Designing a nanobody against a bacterial cyclophilin TM1367-like domain

A site that mixes aromatic rings with acidic and basic side chains poses a double problem: a binder has to cover the nonpolar surface while giving the nearby charges partners to replace the water they lose. This site, on a bacterial cyclophilin TM1367-like domain-containing protein, was of that kind. All structures and binding effects here were computed estimates, and only experiments could confirm them.

Target sequence: MTTNGSAKRIRIKVGGIQLEAELKGTRTAEELYRALPAEGPLNVWGEEFYFKIPGVKDHRETATTQVKVGDVAFWGAGQVLAIFFGRTPMSMGADPVPADRVNVVGRVVGDAAALRQAMNASTIRVERIEQGSSIG

Starting nanobody: DVQLVESGGGLVQAGGSLRLSCAASGFTFSDYIMYWGRQAPGKGREWVSDIYADDGETYYASSVKGRFTISRDNAKNTLYLQMNNLKPEDTALYYCVKRGSDEYPPDYVWGQGTQVTVSS

Computed backbone of the complex, before any changes:
């Protein structure tokens, strides 16, 4: 008998928008999940949202500047969770480019570009999604 | 004041090698992640390589991995980039870069750059 747990999901709440993201099965992603719920001041850098989630150890499973729209990443130096939904000030084209190497911990399910509607929000909240609470 | 002075650029034939240096002053060099960046004509800036202060881990852009080697000498406050098997697409102004803070995005300090030109 083999069992696999479902991929863990989180809910991102910002500016009246709610999105789900699916976390990777990495140690950093698991530590992030255990640190939720987290809420803080929203920071915007181009089409990237970020905020501080203290207490998460970055195991650097990835260390990349190559991310895609919808990626959720952790920047360990500042204990920052970032969500990419379009071009950043480092971008040369349509793809996001983070300001430094980041550890990709998850990915938005659906259309991350919807976050453009929340760029004037003051706060962002991320929380766990319990099994059976997903909205299709 | 932070100063980053790059040297070692020049004209070289494809397949050749160059070693870039960056003399750093005005900060505790050994405490900081250091970077090489570059900007080719008509293109945006590109990170080339970086080296972490704490464990000395190194990272490379895919376009230079296996050909370029970043290193540092903390006793001399000097950052290096050994560039082997150079290609015309490596032609660029190369910058030494210091990461400034633990805030995201980091405050980067860029040097003035040293030109590398690779002829076919």
């Amino acid at each position: 008998m083999t069992t696999n747990g479902s991929a863990k999901r989180i809910r991102i709440k910002v500016g009246g928008i709610q999105l789900e993201a699916e976390l990777k099965g990495t140690r950093t992603a698991e530590e992030l999940y255990r640190a939720l719920p987290a809420e803080g001041p929203l920071n915007v850098w181009g089409e990237e949202f970020y905020f501080k989630i203290p207490g998460v150890k970055d195991h650097r499973e990835t260390a990349t500047t190559q991310v895609k729209v919808g990626d959720v990443a952790f920047w360990g130096a500042g204990q920052v969770l970032a969500i990419f939904f379009g071009r950043t000030p480092m971008s040369m084209g349509a793809d996001p480019v983070p300001a430094d190497r980041v550890n990709v911990v998850g990915r938005v399910v659906g259309d991350a570009a919807a976050l453009r509607q929340a760029m004037n929000a003051s706060t962002i909240r991320v929380e766990r999604i319990e099994q059976g609470s997903s909205i299709g | 004041d932070v100063q980053l002075v790059e040297s070692g650029g020049g004209l070289v034939q494809a397949g050749g090698s160059l070693r870039l240096s960056c003399a750093a002053s005005g900060f505790t060099f050994s405490d900081y992640i250091m970077y090489w960046g570059r900007q080719a004509p008509g293109k945006g800036r590109e990170w080339v390589s970086d080296i972490y202060a704490d464990d000395g881990e190194t990272y490379y852009a895919s376009s230079v991995k296996g050909r370029f080697t970043i290193s540092r000498d903390n006793a001399k406050n000097t950052l290096y980039l050994q560039m082997n098997n150079l290609k015309p697409e490596d032609t660029a102004l190369y910058y030494c870069v210091k990461r400034g803070s633990d805030e995201y995005p980091p405050d980067y300090v860029w040097g003035q750059g040293t030109q590398v030109t690779v002829s076919s």

Residues were numbered sequentially along each chain, without an antibody numbering scheme. Every mutation was in the binder, and each round was built on the running best and compared with it.

Round 1 combined Thr58→Pro in CDR2 with Tyr104→Leu in CDR3. The starting nanobody had no reliable placement on the target, so neither old residue had assignable contacts. The predicted effect was negative. The variant's placement was also uncertain, leaving no structural explanation.

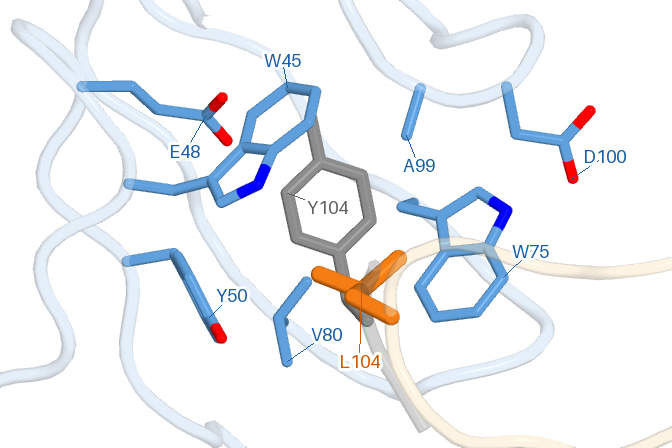
Tyr104→Leu is shown with the old side chain gray, the new one orange and target residues, including Glu48, Tyr50 and Trp75, blue. Dashes in these pictures mark polar contacts in a single prediction; the text follows the consensus of the predictions, so the two can differ.

Round 2 paired Tyr104→Leu with its CDR3 neighbor Pro105→Tyr, again with no known contacts to start from. The pair underperformed in silico, and no dependable binding mode emerged.

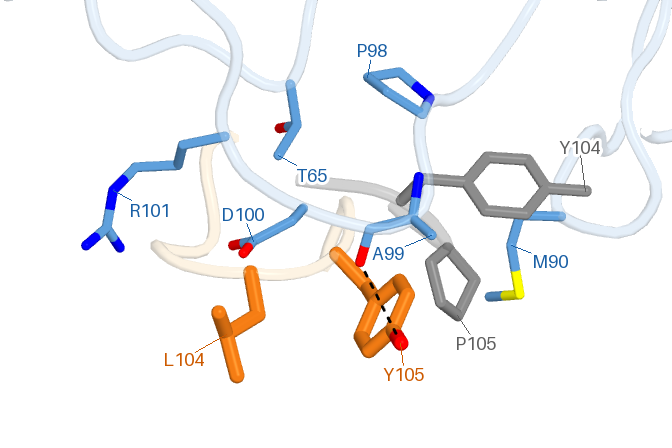
Tyr104→Leu and Pro105→Tyr appear near target Met90, Pro98 and Asp100, with the old binder laid onto the new pose.

Round 3 tried Tyr104→Trp alone in the same unplaced loop. It was disfavored by the calculation. The orientation remained unresolved, and the starting sequence stayed the running best.

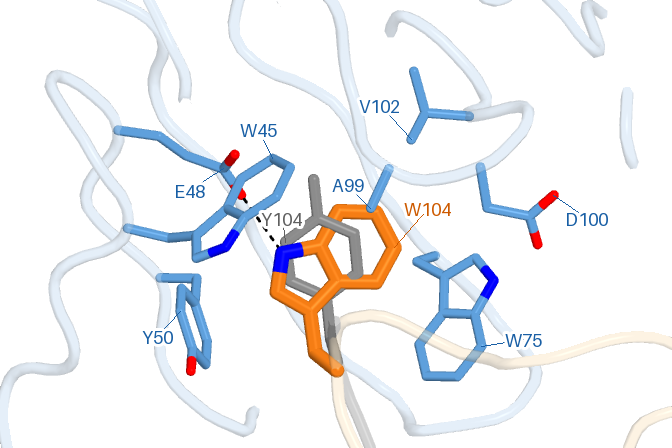
Tyr104→Trp is drawn with target Trp45, Glu48, Tyr50 and Trp75.

Round 4 made Tyr35→Lys in CDR1, where the tyrosine likewise had no assignable partner. Predicted affinity increased greatly, and this became the running best. The complex was now well defined, with binder Lys35 forming a salt bridge to target Asp100. A flexible, positive side chain meeting that loop carboxylate probably helped fix the nanobody in one orientation.

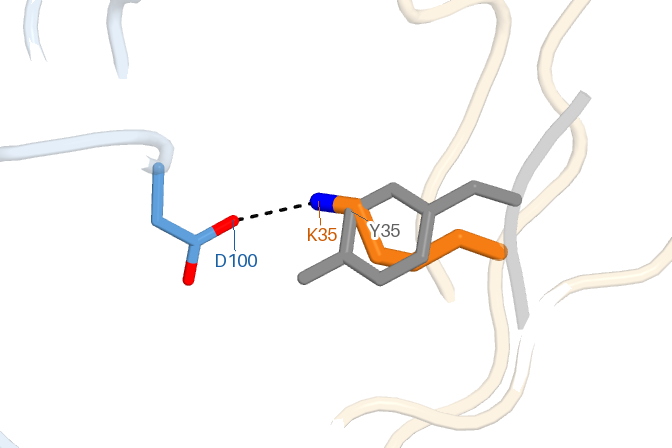
Tyr35→Lys is shown beside target Asp100.

Round 5 introduced Pro106→Lys and Tyr108→Leu, both in CDR3. The proline had rested against target Trp75 and Asp100, while the tyrosine had hydrogen-bonded to target Asp100 and the backbone of target Ala99. The modelled interface deteriorated severely, and the binder could no longer be placed reliably. Lost proline rigidity, lost tyrosine contacts or both could have been responsible.

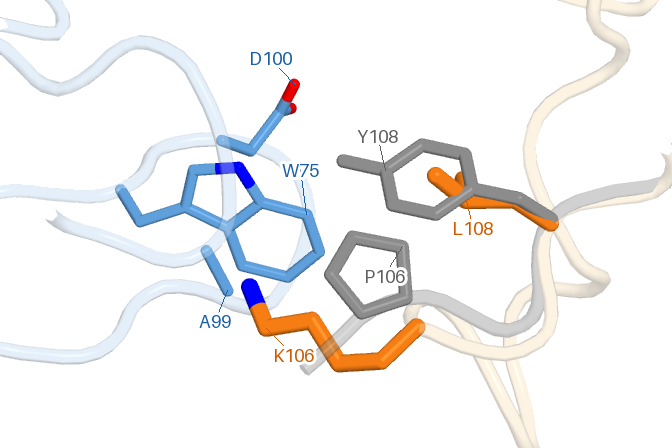
Pro106→Lys and Tyr108→Leu are laid onto the earlier design's pose near target Trp75, Ala99 and Asp100.

Round 6 tested Tyr104→Arg with Tyr108→Thr. Binder Tyr104 had nestled among target Glu48, Tyr50, Trp75, Val80 and Ala99, hydrogen-bonding to Glu48, to the Ala99 backbone and, through its own backbone, to Tyr50. Binder Tyr108 had held the target's Ala99–Asp100 loop. The predicted effect was strongly negative, with no trustworthy pose. Arginine might seem a match for target Glu48, but any such attraction apparently could not offset removing both rings.

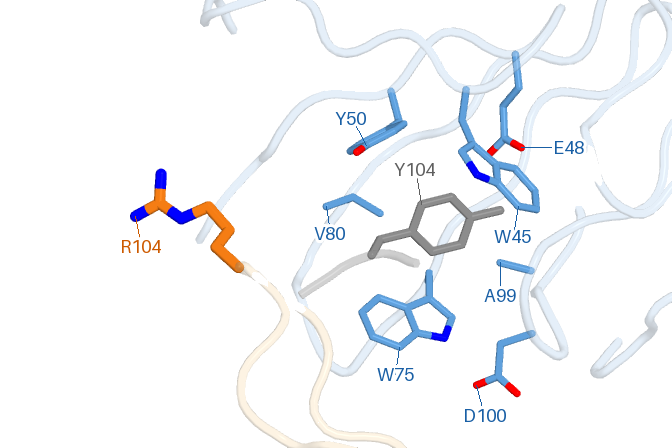
Tyr104→Arg is overlaid on the earlier design's pose among target Glu48, Tyr50 and Trp75.

Round 7 replaced the same tyrosines, one in the aromatic pocket and one on the loop, through Tyr104→Trp and Tyr108→Ser. Predicted affinity decreased. The tryptophan occupied the pocket, but the serine made no stable contact, probably being too short. Binder Asp54 also lost its salt bridge to target Arg60, and binder Pro105 its contact with target Ala99.

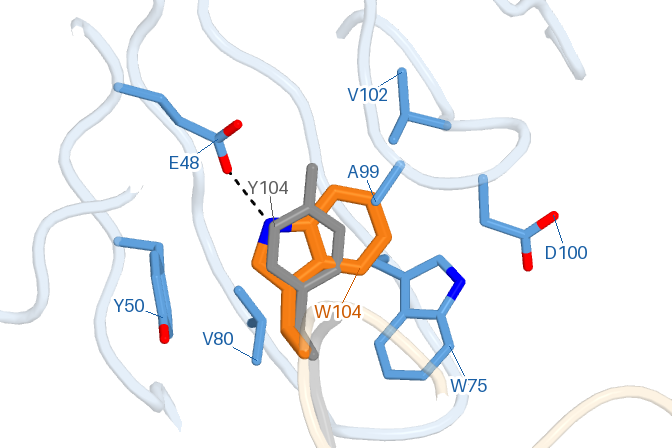
Tyr104→Trp appears with target Glu48, Tyr50, Trp75 and Val102.

Round 8 applied Tyr104→Trp alone to the pocket tyrosine, now with Lys35 present. Predicted affinity was essentially unchanged, so the running best kept tyrosine. Tryptophan preserved the hydrogen bonds to target Glu48 and Tyr50 and extended its packing to target Pro98, Asp100 and Val102, but gave up the bond to the target Ala99 backbone. These changes may have cancelled, which pointed to Ser108 as the liability in round 7.

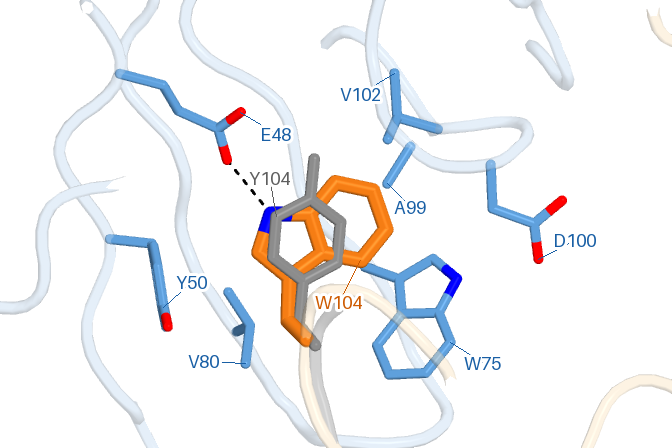
Target Glu48, Tyr50, Val80 and Ala99 are drawn around Tyr104→Trp.

Round 9 made Tyr108→Ile, replacing the hydrogen-bond partner of target Ala99 and Asp100. The variant underperformed in silico. Isoleucine found no lasting contact, and binder Asp102 came away from target Ala77. A branched aliphatic side chain seemed unable to reach the loop as the ring had.

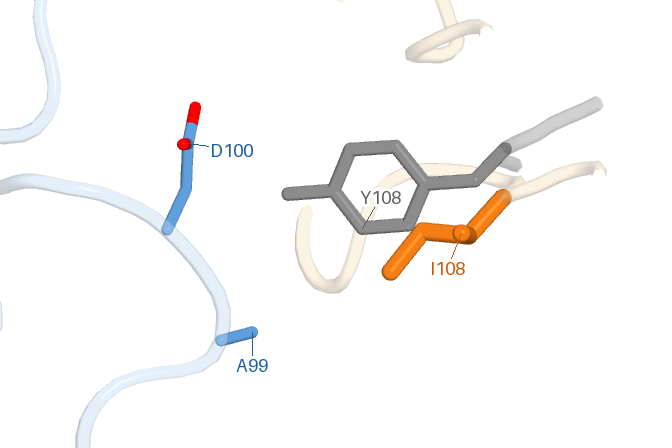
Tyr108→Ile is shown with target Ala99 and Asp100.

Round 10 combined Glu103→Leu, at a CDR3 position that only grazed target Trp75, with Tyr108→Phe at the loop contact. The calculation rated it about level with the running best, and it was not kept. Leucine remained marginal, while phenylalanine lay against target Asp100 without the hydrogen bonds. Binder Lys35 came near the similarly charged target Arg101, and binder Asp102 left target Ala77. The ring at 108 may have mattered more than its hydroxyl, though the paired mutation left that uncertain.

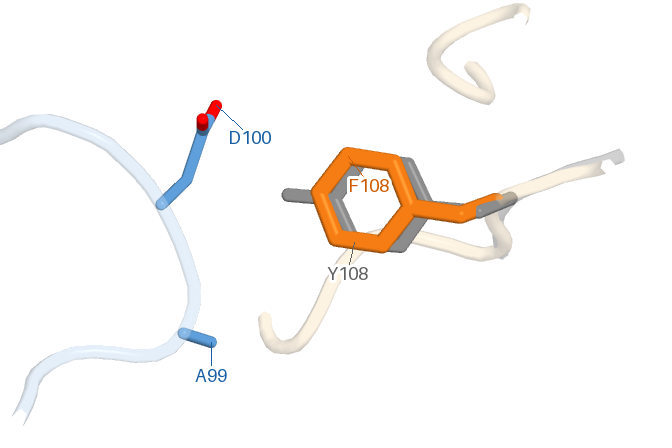
Tyr108→Phe is shown with target Ala99 and Asp100.

Round 11 joined Asp50→Ser in CDR2 to Tyr104→Trp in the pocket. Binder Asp50 had packed and formed a salt bridge with target Arg101, while sitting close to the negative target Asp100. Predicted affinity decreased sharply, and no reliable pose remained. Since tryptophan alone had been neutral in round 8, the serine was the likely cause: the salt bridge seemed worth more than relief from the neighboring repulsion.

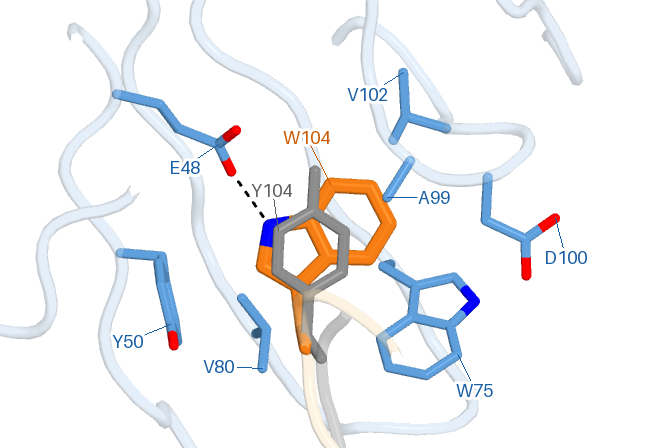
Tyr104→Trp is drawn near target Tyr50, Trp75 and Asp100.

Round 12 used Tyr104→Ala to trim the ring that had lain against target Tyr50, Trp75 and Val80. This was strongly disfavored by the calculation, and the binding mode became uncertain. A methyl group presumably left the pocket empty and target Glu48 without its partner.

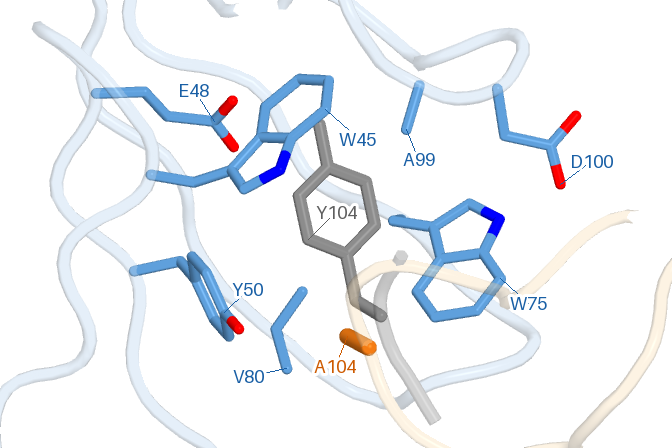
Tyr104→Ala appears among target Glu48, Tyr50, Trp75 and Val80.

Round 13 changed the pocket and loop tyrosines through Tyr104→Leu and Tyr108→Leu. The modelled interface deteriorated badly, leaving no dependable contacts to inspect. Hydrophobicity alone was apparently no substitute for the two flat, hydrogen-bonding rings.

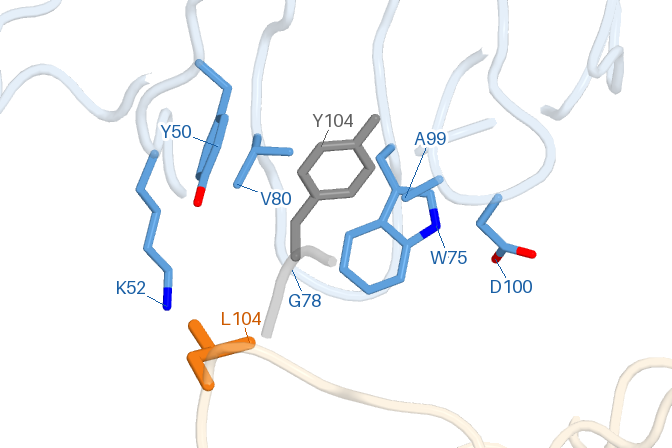
Tyr104→Leu is laid onto the earlier design's pose near target Tyr50, Trp75 and Val80.

Round 14 addressed those same contacts with Tyr104→Gly and Tyr108→Lys. The predicted effect was large and negative, and the binder had no settled position. Glycine probably vacated the pocket and loosened CDR3, although its share could not be separated from the lysine's.

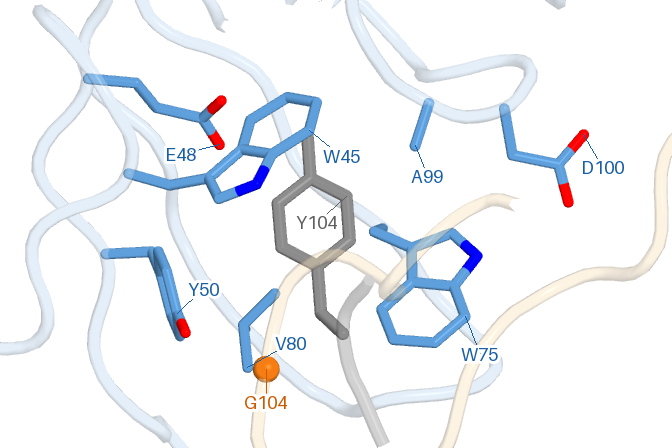
Tyr104→Gly is shown with target Trp45, Glu48, Tyr50 and Trp75.

Round 15 paired Ile33→Asn, at a CDR1 position with no persistent target contact, with Tyr104→Trp in the pocket. The pair outperformed the running best in silico, and both were carried forward. Tryptophan sat as in round 8, and asparagine found no steady partner. Binder Arg99 lost its salt bridge to target Asp100, and packing was lost between binder Asp50 and target Arg101 and between binder Pro105 and target Ala99. Comparison with round 8 suggested that Asn33 helped, at least alongside tryptophan, but the contacts did not explain how.

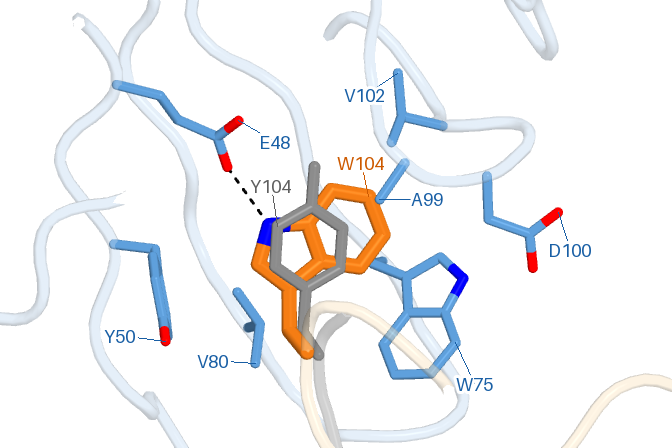
Tyr104→Trp appears beside target Glu48, Trp75, Ala99 and Val102.

Round 16 made Trp104→Leu, replacing the ring that spanned the pocket from target Glu48 to Val102. Predicted affinity decreased. Leucine touched only target Tyr50 and Trp75, and the nanobody shifted. Binder Lys35 traded its salt bridge for a hydrogen bond to the target Ala99 backbone, binder Asp50 lost its bridge to target Arg101, and binder Glu46 and Trp47 met target Met92 and Met90, respectively. A large ring in the pocket probably helped keep the charge pairs aligned.

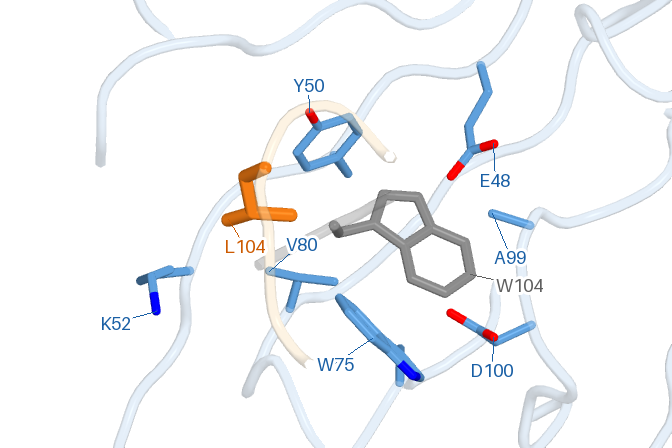
Trp104→Leu is drawn with target Glu48, Tyr50, Lys52 and Trp75.

Round 17 combined Asp55→Arg in CDR2 with Tyr108→Asn. The aspartate had formed a salt bridge to target Arg60, and the tyrosine had bonded to target Ala99 and Asp100. The variant underperformed heavily in silico. Arginine had no stable partner, and asparagine only brushed the loop. Binder Asp54 also lost target Arg60, binder Trp47 replaced binder Tyr59 against target Ala63, and binder Lys35 approached target Arg101. Charge reversal and ring removal plausibly both contributed.

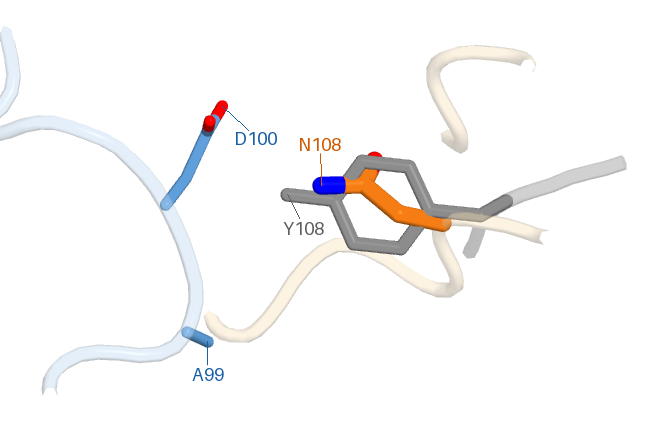
Tyr108→Asn is shown with target Ala99 and Asp100.

Round 18 made Asp31→Ser and Asn33→Val in CDR1, where neither old residue consistently touched the target. The pair was favored by the calculation and became the running best. Neither new residue made steady contact, but binder Arg99 regained its salt bridge to target Asp100 and binder Pro105 returned to target Ala99, while binder Asp102 left target Ala77. An indirect adjustment of CDR3 was a possible reason, with neither mutation separately creditable.

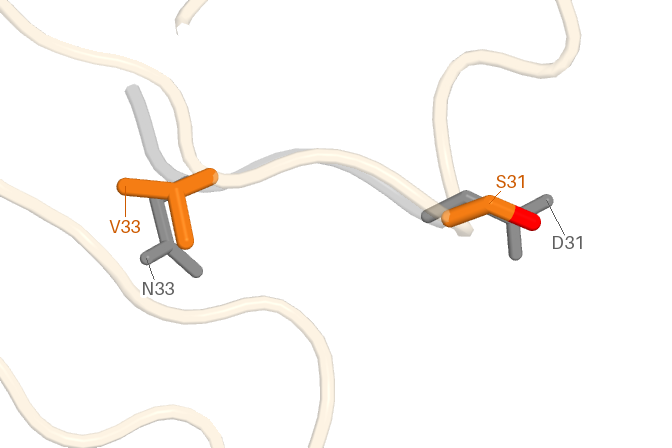
Asp31→Ser and Asn33→Val are shown with no target residue close enough to draw.

That design was the best overall. It carried Asp31→Ser, Ile33→Val, Tyr35→Lys and Tyr104→Trp, had a confidently modelled interface and far outperformed the start in silico.

Final nanobody: DVQLVESGGGLVQAGGSLRLSCAASGFTFSSYVMKWGRQAPGKGREWVSDIYADDGETYYASSVKGRFTISRDNAKNTLYLQMNNLKPEDTALYYCVKRGSDEWPPDYVWGQGTQVTVSS

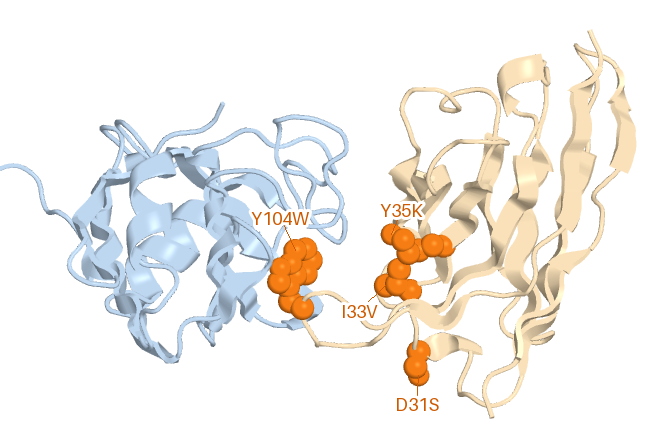
The whole final complex is shown with the target pale blue, the binder pale orange and side chains differing from the start as orange spheres.

The predictions favored a large aromatic side chain able to donate a hydrogen bond at binder position 104, facing target Glu48, Tyr50, Trp75 and Val80. Tyrosine and tryptophan served about equally once Lys35 was present. That lysine, opposite target Asp100, gave the largest predicted gain, and binder Arg99 shared the same partner. Beside them, the calculations preferred a ring at binder position 108, tyrosine or possibly phenylalanine, with binder Pro105 and Pro106 packing against target Trp45 and Trp75, respectively.

The favored models also met the target's arginines with acids: binder Asp50 for Arg101, and binder Asp54, Asp55 and Glu57 for Arg60, supported by binder Tyr52 and Tyr59, although none of these was mutated alone. The changes to avoid, by these predictions, were small or aliphatic residues at 104, nonaromatic residues at 108 and, less certainly, loss of the CDR2 acids or Pro106. Binder positions 31 and 33 appeared worth varying even without direct target contact.